Target, a DUF2524 family protein from Bacillaceae: MTHQMEFLHEQLNNARLAVERNQQNDTGYSEAQQYIKLAEEALNEIMQSNDKEDNKEIQRATDLLRLLEETNQATT

Starting nanobody binder, numbered sequentially along its chain: QVQLVESGGGSVQPGESLRLSCQASGRSISNYIMAWYRQAPGKQRELVARIYTNGNAKYGDSAWGRFTISRDNTRNTVYLQMTSLNVEDTAVYYCNGIKLEPNPYEGFSEYWGRGTQVTVSS

Folding the sequences together gives this model.
Amino acid sequence: MTHQMEFLHEQLNNARLAVERNQQNDTGYSEAQQYIKLAEEALNEIMQSNDKEDNKEIQRATDLLRLLEETNQATT
Amino acid sequence: QVQLVESGGGSVQPGESLRLSCQASGRSISNYIMAWYRQAPGKQRELVARIYTNGNAKYGDSAWGRFTISRDNTRNTVYLQMTSLNVEDTAVYYCNGIKLEPNPYEGFSEYWGRGTQVTVSS
């Protein structure tokens, strides 16, 4: 697990928590968007390194980001 | 693990209505994002409607304001009310559930029902 993959998962977890707060009380939209953006940037950097060993984790992260963005947009 | 079972499918004529049900068992769906998808022969599976844990809904283009997704967490059930059906709505309809996992390395878990056939023919 590279340092970039660890950073990506940290941002994904932060985004998940903010999305869940936004679903509950409408207070996490901007925070979730910030973490989603950080996760997207980290994912893009990992993809540019051409590290094909992480293809399955990259796909899972991509799917999770899409889900988090859709969920966050639906909760405001 | 949650198990999802769809019901309410059948054959109807254009313009008629159907109500699909998705009964969940094994786990409460109160913290699941639930959805209906459909797949017509020769086509890719497409989103029909999604309902989030707070009750807000998102609809795919195919629904066009004719379909309504709803959930009843006390009955552990999700519904799809379909009205003004036409021949192009003929498909297998699938119930879907997604749970965001607390462990970031697990991401989310996704569950599918076996589907229920809806046939609209004149």

All structures and changes in binding described here are computed predictions, not measurements.

## Candidate 1: Glu106Met

Binder Glu106, in CDR3, makes no lasting contact with the target. What happens when uncharged methionine replaces it?

Prediction: The change is predicted to be deleterious, and the starting design remains the baseline. The candidate cannot be placed reliably on the target, and the contacts do not explain why.

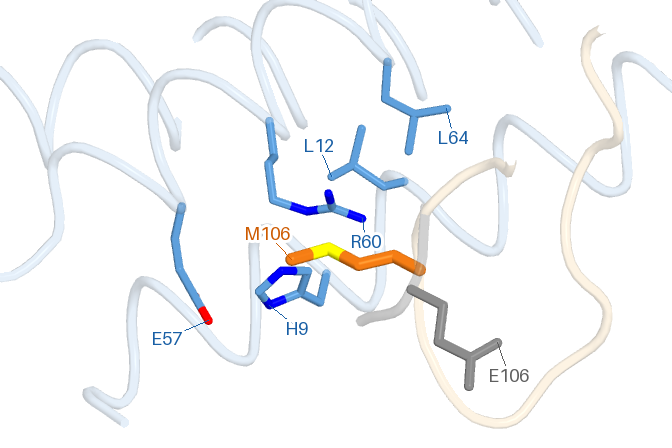
Glu106Met overlaid on the baseline pose, with the old side chain gray, the new one orange, and target residues, including Glu57 and Arg60, blue. Dashes in these pictures mark polar contacts in a single prediction; the description keeps to bonds found in a majority of the models.

## Candidate 2: Glu106Asp

Aspartate keeps the charge of the binder's unengaged Glu106 on a shorter side chain. How does it fare?

Prediction: It is expected to reduce affinity, so Glu106 stays. The binding geometry is again uncertain. Negative charge alone apparently does not account for the preference for glutamate.

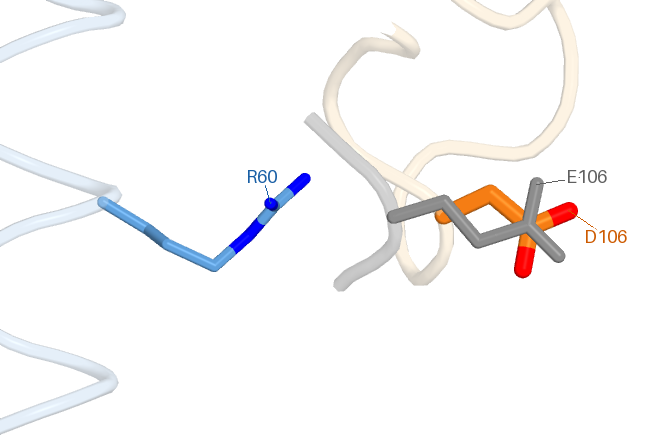
Glu106Asp with target Arg60.

## Candidate 3: Gly107Tyr

Binder Gly107, in CDR3, only grazes target Leu64. What does a tyrosine do here?

Prediction: Affinity is expected to be greatly enhanced, and this candidate becomes the baseline. Tyr107 lies against target His9, Leu12, Glu57, Arg60, Ala61 and Leu64, and hydrogen-bonds to His9 and Glu57. Elsewhere, the backbone of binder Phe108 gains a hydrogen bond to target Arg60, and binder Asn56 settles against target Ala74. The ring probably fills a space between helices that glycine leaves empty, covering nonpolar surface while its hydroxyl reaches polar partners.

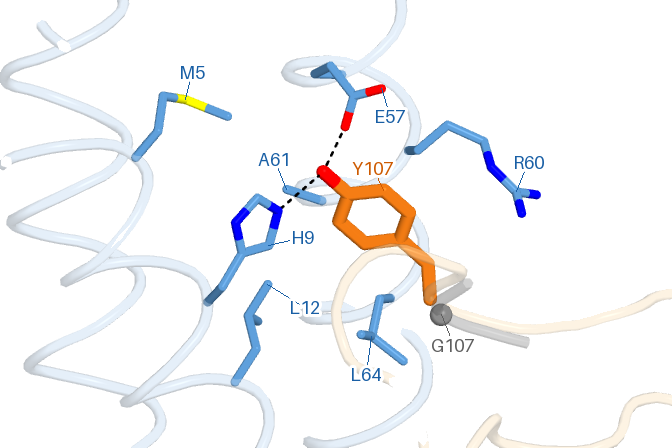
Gly107Tyr among target His9, Leu12, Glu57, Arg60 and Leu64.

## Candidate 4: Leu100Phe

In CDR3, binder Leu100 rests on target Arg16, Leu67 and Leu68. How does phenylalanine compare?

Prediction: The change is predicted to be beneficial and joins Gly107Tyr in the baseline. Phe100 keeps leucine's partners and also reaches target Leu64 and Thr71. Its broad ring likely covers this leucine-rich surface more completely.

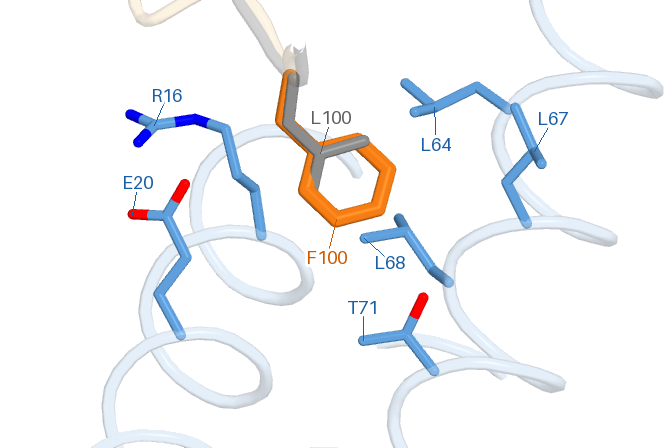
Leu100Phe with target Arg16, Leu64, Leu67, Leu68 and Thr71.

## Candidate 5: Tyr107Phe

Binder Tyr107 sits between the helices, hydrogen-bonded to target His9 and Glu57. What follows from removing just its hydroxyl?

Prediction: A large reduction in affinity is expected, and the baseline keeps tyrosine. Phe107 touches the same target residues but cannot form the hydrogen bonds. This clean comparison suggests that the hydroxyl supplies much of tyrosine's value, perhaps because polar groups covered by a ring need a partner in place of water.

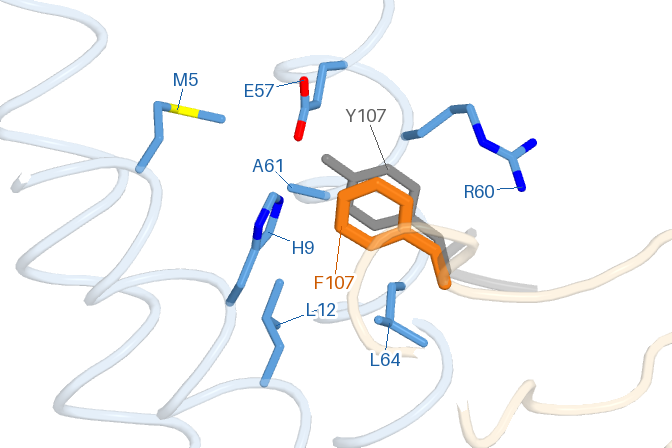
Tyr107Phe with target His9, Leu12, Glu57 and Leu64.

## Candidate 6: Tyr52His and Pro104Tyr

Binder Tyr52, in CDR2, hydrogen-bonds to target Glu70 and lies against it, Thr71 and Ala74. Binder Pro104, in CDR3, touches target His9 and Asn13. What if they become histidine and tyrosine, respectively?

Prediction: The pair is predicted to be strongly deleterious and is not kept. His52 retains the packing without the hydrogen bond, while Tyr104 touches only target His9. Binder Pro102 loses its backbone hydrogen bond to target Arg16, and binder Tyr105 leaves target His9, although binder Lys58 gains packing against target Glu70. Histidine's shorter reach or a CDR3 loop no longer stiffened by this proline could be responsible.

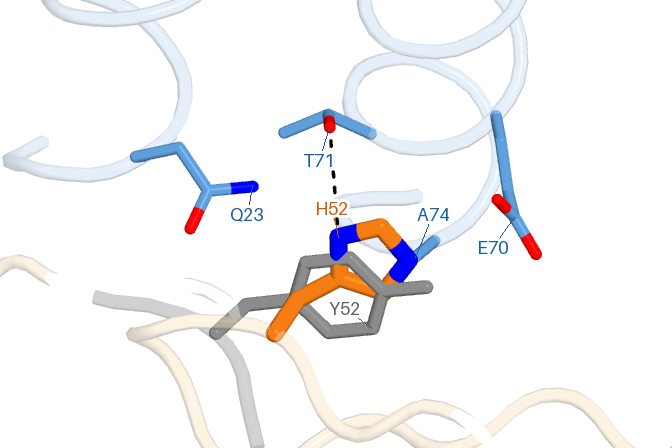
Tyr52His with target Gln23, Glu70, Thr71 and Ala74.

## Candidate 7: Tyr52Asn

What happens when small, polar asparagine alone replaces binder Tyr52 beside target Glu70, Thr71 and Ala74?

Prediction: This is expected to reduce affinity sharply, leaving the baseline as it is. The binder shifts, and Asn52 instead touches target Gln23 and hydrogen-bonds to its backbone. Binder Arg50 trades its salt bridge with target Glu70 for a hydrogen bond to that residue's backbone, binder Asn56 leaves target Ala74, and binder Lys58 pairs with target Asp26. The tyrosine may hold CDR2 in a position that these new polar contacts cannot make up for.

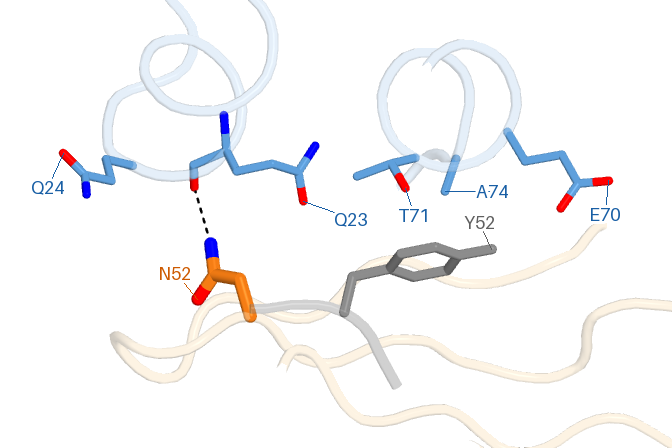
Tyr52Asn with target Gln23, Gln24, Glu70, Thr71 and Ala74.

## Candidate 8: Tyr107Arg

Binder Tyr107 contacts both acidic Glu57 and basic Arg60 on the target, along with nonpolar residues. How does arginine suit this setting?

Prediction: The predicted effect is strongly deleterious, so Tyr107 stays. No dependable arrangement of the complex emerges. Arginine could in principle pair with target Glu57, but its charge may be poorly accommodated near target Arg60, Leu12 and Leu64.

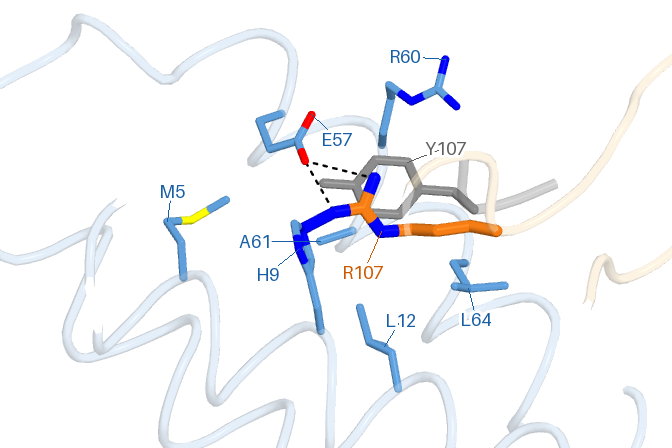
Tyr107Arg with target Leu12, Glu57, Arg60 and Leu64.

## Candidate 9: Tyr105Glu and Tyr107Leu

In the binder's CDR3, Tyr105 leans on target His9, while Tyr107 links target His9 and Glu57. What is the effect of glutamate at 105 with leucine at 107?

Prediction: Together they are expected to reduce affinity greatly, and neither is carried forward. Glu105 finds no stable partner. Leu107 touches only target Arg60, Ala61 and Leu64, without hydrogen bonds. Binder Pro102 and Pro104 also lose their respective contacts with target Arg16 and Asn13. The loop seems to loosen its hold on the helix bearing His9, though the share of each change is unknown.

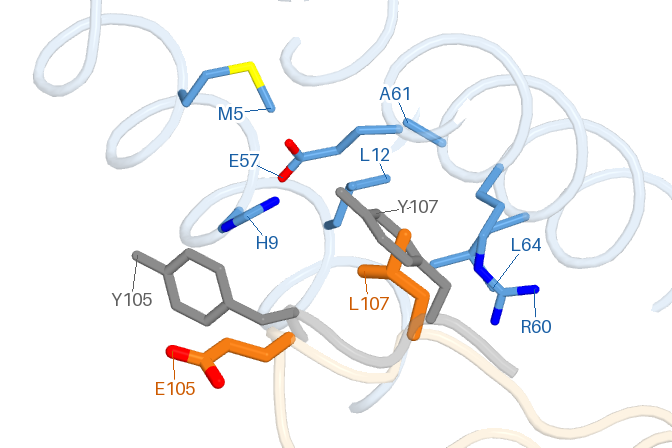
Tyr105Glu and Tyr107Leu with target His9, Glu57, Arg60, Ala61 and Leu64.

## Candidate 10: Ile98Trp and Tyr107Phe

Binder Ile98, in CDR3, touches target Leu67, and binder Tyr107 hydrogen-bonds to target His9 and Glu57. What comes of combining tryptophan at 98 with phenylalanine at 107?

Prediction: The combination is predicted to be highly deleterious, and the baseline stands. Its placement on the target is too uncertain to assign contacts. Since Tyr107Phe is already very unfavorable alone, this result says little about tryptophan at 98.

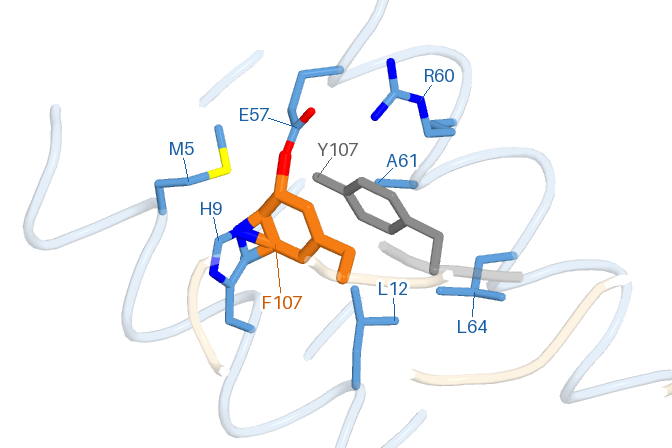
Tyr107Phe among target His9, Leu12, Glu57 and Arg60.

## Candidate 11: Ile33Val and Phe108Pro

Binder Ile33, in CDR1, touches target Thr71. Binder Phe108, in CDR3, covers target Asp63, Leu64 and Leu67, and its backbone hydrogen-bonds to target Arg60. How do valine at 33 and proline at 108 fare?

Prediction: Greatly reduced affinity is expected, so both changes are dropped. The modelled complex has no trustworthy geometry. Proline removes the aromatic ring and restricts the backbone next to binder Tyr107, which is a plausible cause, but the smaller valine may also contribute.

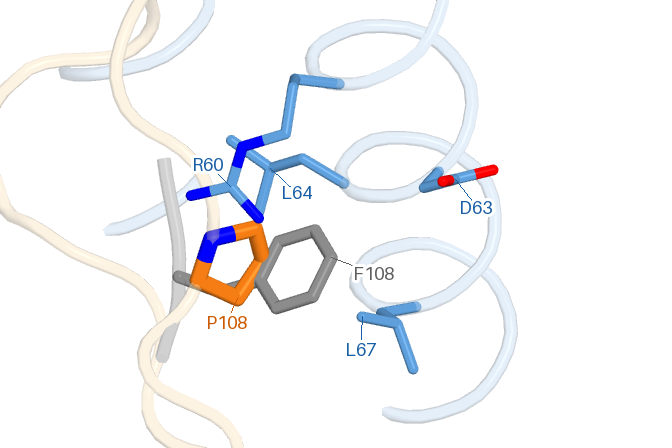
Phe108Pro overlaid on the baseline pose, with target Arg60, Asp63, Leu64 and Leu67.

## Candidate 12: Tyr52Thr and Ile98Val

Binder Tyr52 meets target Glu70, Thr71 and Ala74, while binder Ile98 meets target Leu67. What if they shrink to threonine and valine?

Prediction: This candidate is predicted to be strongly deleterious and is set aside. Val98 still reaches target Leu67, but the binder moves and Thr52 lies against target Gln23. Binder Asn56 parts from target Ala74, and binder Pro102 loses its backbone hydrogen bond to target Arg16. The resemblance to Tyr52Asn points toward the missing ring, without ruling out a cost from valine.

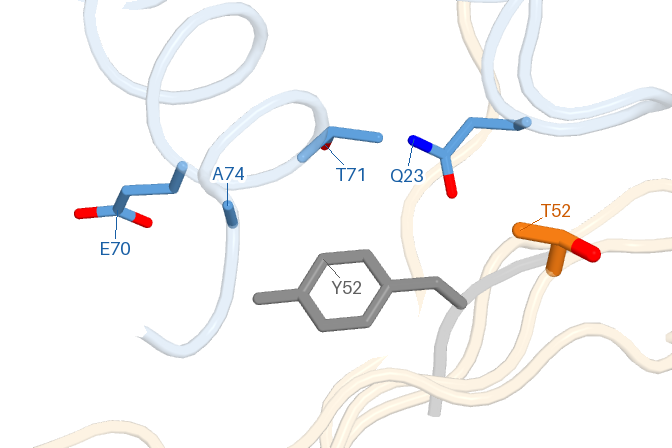
Tyr52Thr with target Gln23, Glu70, Thr71 and Ala74.

## Candidate 13: Tyr107Trp and Phe108Val

Binder Tyr107 hydrogen-bonds to target His9 and Glu57, and its neighbor Phe108 covers target Asp63, Leu64 and Leu67. What results from a larger tryptophan at 107 and a smaller valine at 108?

Prediction: The pair is expected to reduce affinity substantially, and the baseline is unchanged. Trp107 keeps most of the packing but loses target Glu57 and the hydrogen bonds. Val108 only brushes target Leu64. Backbone hydrogen bonds from binder positions 106 and 108 to target Arg60 disappear, while binder Ile33 gains contact with target Leu67. Extra bulk at 107 apparently cannot offset the combined losses.

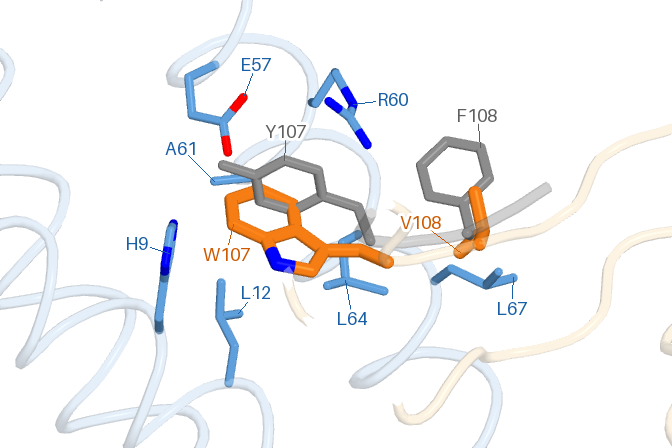
Tyr107Trp and Phe108Val with target His9, Glu57, Arg60, Leu64 and Leu67.

## Candidate 14: Ile33Trp and Asn54Met

Binder Ile33 rests on target Thr71, and binder Asn54, in CDR2, on target Gln23. What do tryptophan at 33 and methionine at 54 do?

Prediction: A strongly deleterious effect is predicted, and neither change is kept. Trp33 hydrogen-bonds to target Glu20 and touches target Leu67, Leu68 and Thr71, while Met54 meets target Gln24. The binder is repositioned, however: its Arg50 loses the salt bridge to target Glu70, its Tyr52 leaves target Ala74, and its Asn56 switches hydrogen-bond partner from target Ala74 to Gln23. The new contacts likely come at the expense of the existing CDR2 arrangement.

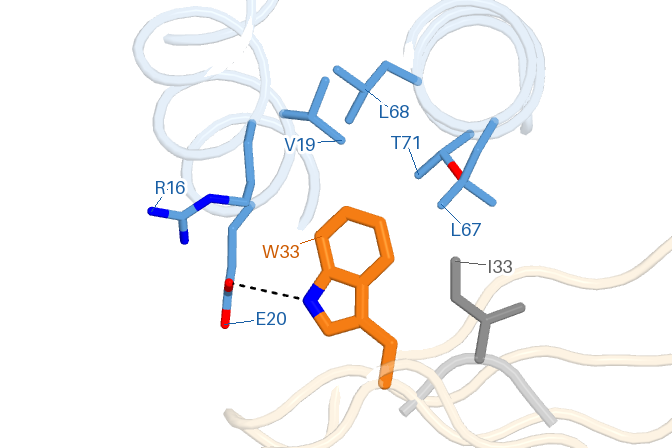
Ile33Trp with target Glu20, Leu67, Leu68 and Thr71.

## Candidate 15: Phe100Met

Binder Phe100 spans target Arg16, Leu64, Leu67, Leu68 and Thr71. How does flexible, nonpolar methionine compare?

Prediction: Methionine is expected to reduce affinity, so Phe100 stays. Met100 keeps these partners except for target Thr71. Leucine also misses that residue, which suggests that the breadth and rigidity of the ring matter beyond hydrophobicity alone.

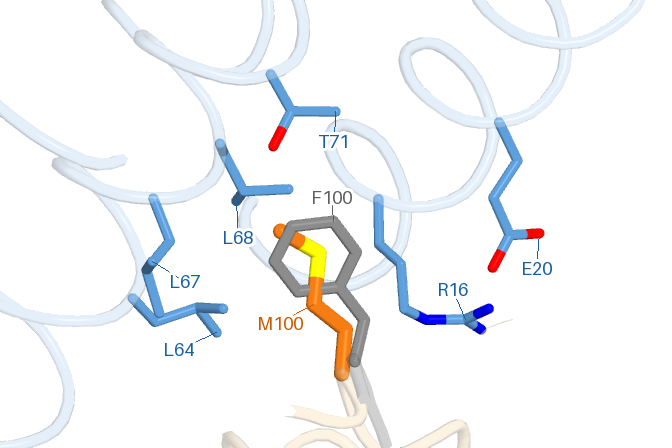
Phe100Met with target Arg16, Leu64, Leu67, Leu68 and Thr71.

## Candidate 16: Tyr52Lys and Lys58Arg

In the binder's CDR2, Tyr52 hydrogen-bonds to target Glu70, and Lys58 forms a salt bridge with it. What happens with lysine at 52 and arginine at 58?

Prediction: The changes are predicted to be deleterious, and the baseline holds. In a shifted complex, Lys52 forms a salt bridge with target Asp26 and hydrogen-bonds to target Asn22, while Arg58 touches target Gln73. Binder Ile33 and Thr53 gain contacts with target Gln23, but binder Asn56 leaves target Ala74 and binder Glu101 loses its backbone hydrogen bond to target Arg16. Neither new residue engages target Glu70, so added positive charge does not appear to secure that site.

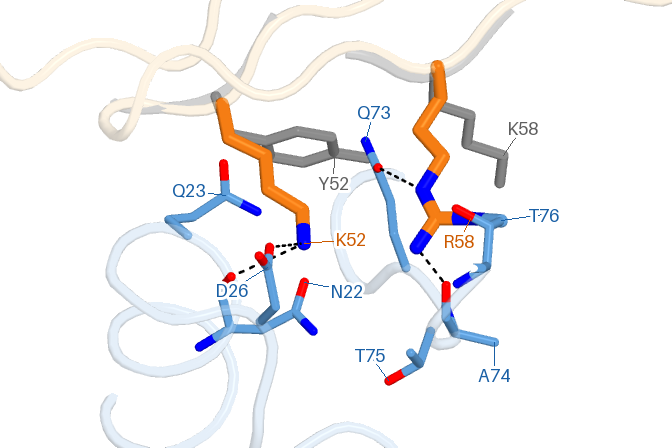
Tyr52Lys and Lys58Arg, with the baseline binder overlaid on the new pose, beside target Asn22, Gln23, Asp26 and Gln73.

## Candidate 17: Thr53Pro and Lys58Gln

In the baseline's CDR2, Thr53 makes only glancing contact with target Gln23, and Lys58 forms a salt bridge with target Glu70. What is the effect of proline at 53 with glutamine at 58?

Prediction: The pair is predicted to be beneficial and enters the baseline. Pro53 sits against target Gln23, and the backbone of binder Asn54 gains a hydrogen bond to the same residue. Gln58 has no persistent partner, and binder Asn56 loses its hydrogen bond to the backbone of target Ala74. Proline may steady the loop while binder Arg50 maintains a salt bridge to target Glu70, but neither change is tested alone.

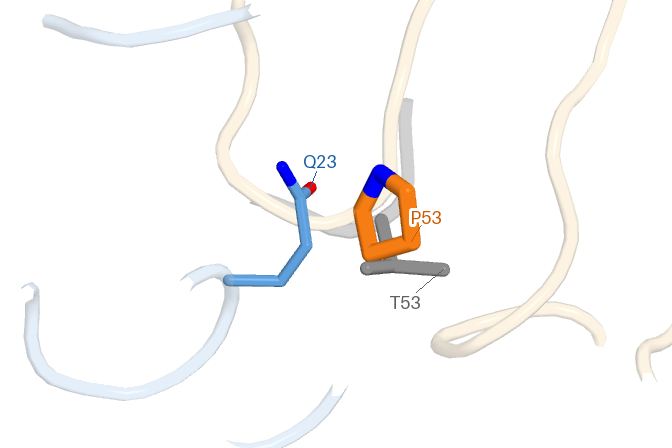
Thr53Pro with target Gln23.

## The resulting design

Candidate 17 is the best design overall. It carries Thr53Pro, Lys58Gln, Leu100Phe and Gly107Tyr, which together are expected to enhance affinity greatly over the start, and its interface is modelled with confidence.

Final sequence: QVQLVESGGGSVQPGESLRLSCQASGRSISNYIMAWYRQAPGKQRELVARIYPNGNAQYGDSAWGRFTISRDNTRNTVYLQMTSLNVEDTAVYYCNGIKFEPNPYEYFSEYWGRGTQVTVSS

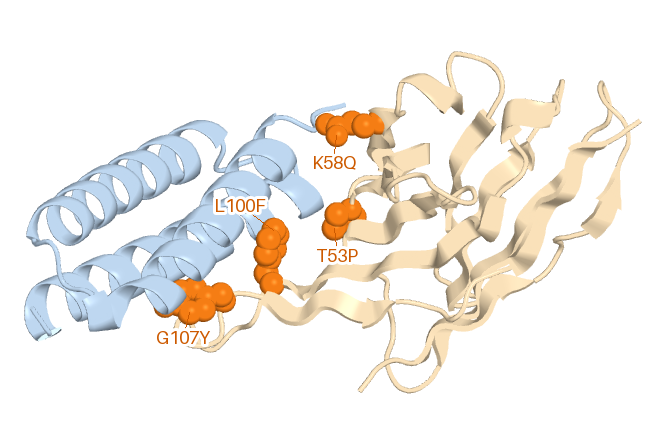
The whole final complex, with the target pale blue, the binder pale orange, and side chains that differ from the start as orange spheres.

## What this target wants from a binder

The predictions favor aromatic CDR3 side chains laid across the target's helices. The clearest preference is for tyrosine at binder position 107, with a ring for target Leu12, Ala61 and Leu64 and a hydroxyl for target His9 and Glu57. At binder position 100, phenylalanine is favored over leucine and methionine. Binder Phe108 and Ile98 add cover around target Leu67, though they are only changed in combinations. The CDR3 backbone supplies hydrogen bonds to target Arg16 and Arg60.

In the binder's CDR2, the predictions favor Tyr52 against target Glu70, Thr71 and Ala74, with binder Arg50 pairing with Glu70. Binder Pro53, beside target Gln23, is favored together with Gln58, and in that combination the salt bridge from position 58 is dispensable.

The predictions disfavor removing the hydroxyl or adding positive charge at binder position 107, and replacing binder Glu106 with methionine or aspartate despite its apparently idle side chain. Every candidate that replaces binder Tyr52 or shifts the binder on the target is also expected to reduce affinity, even when new hydrogen bonds or salt bridges appear.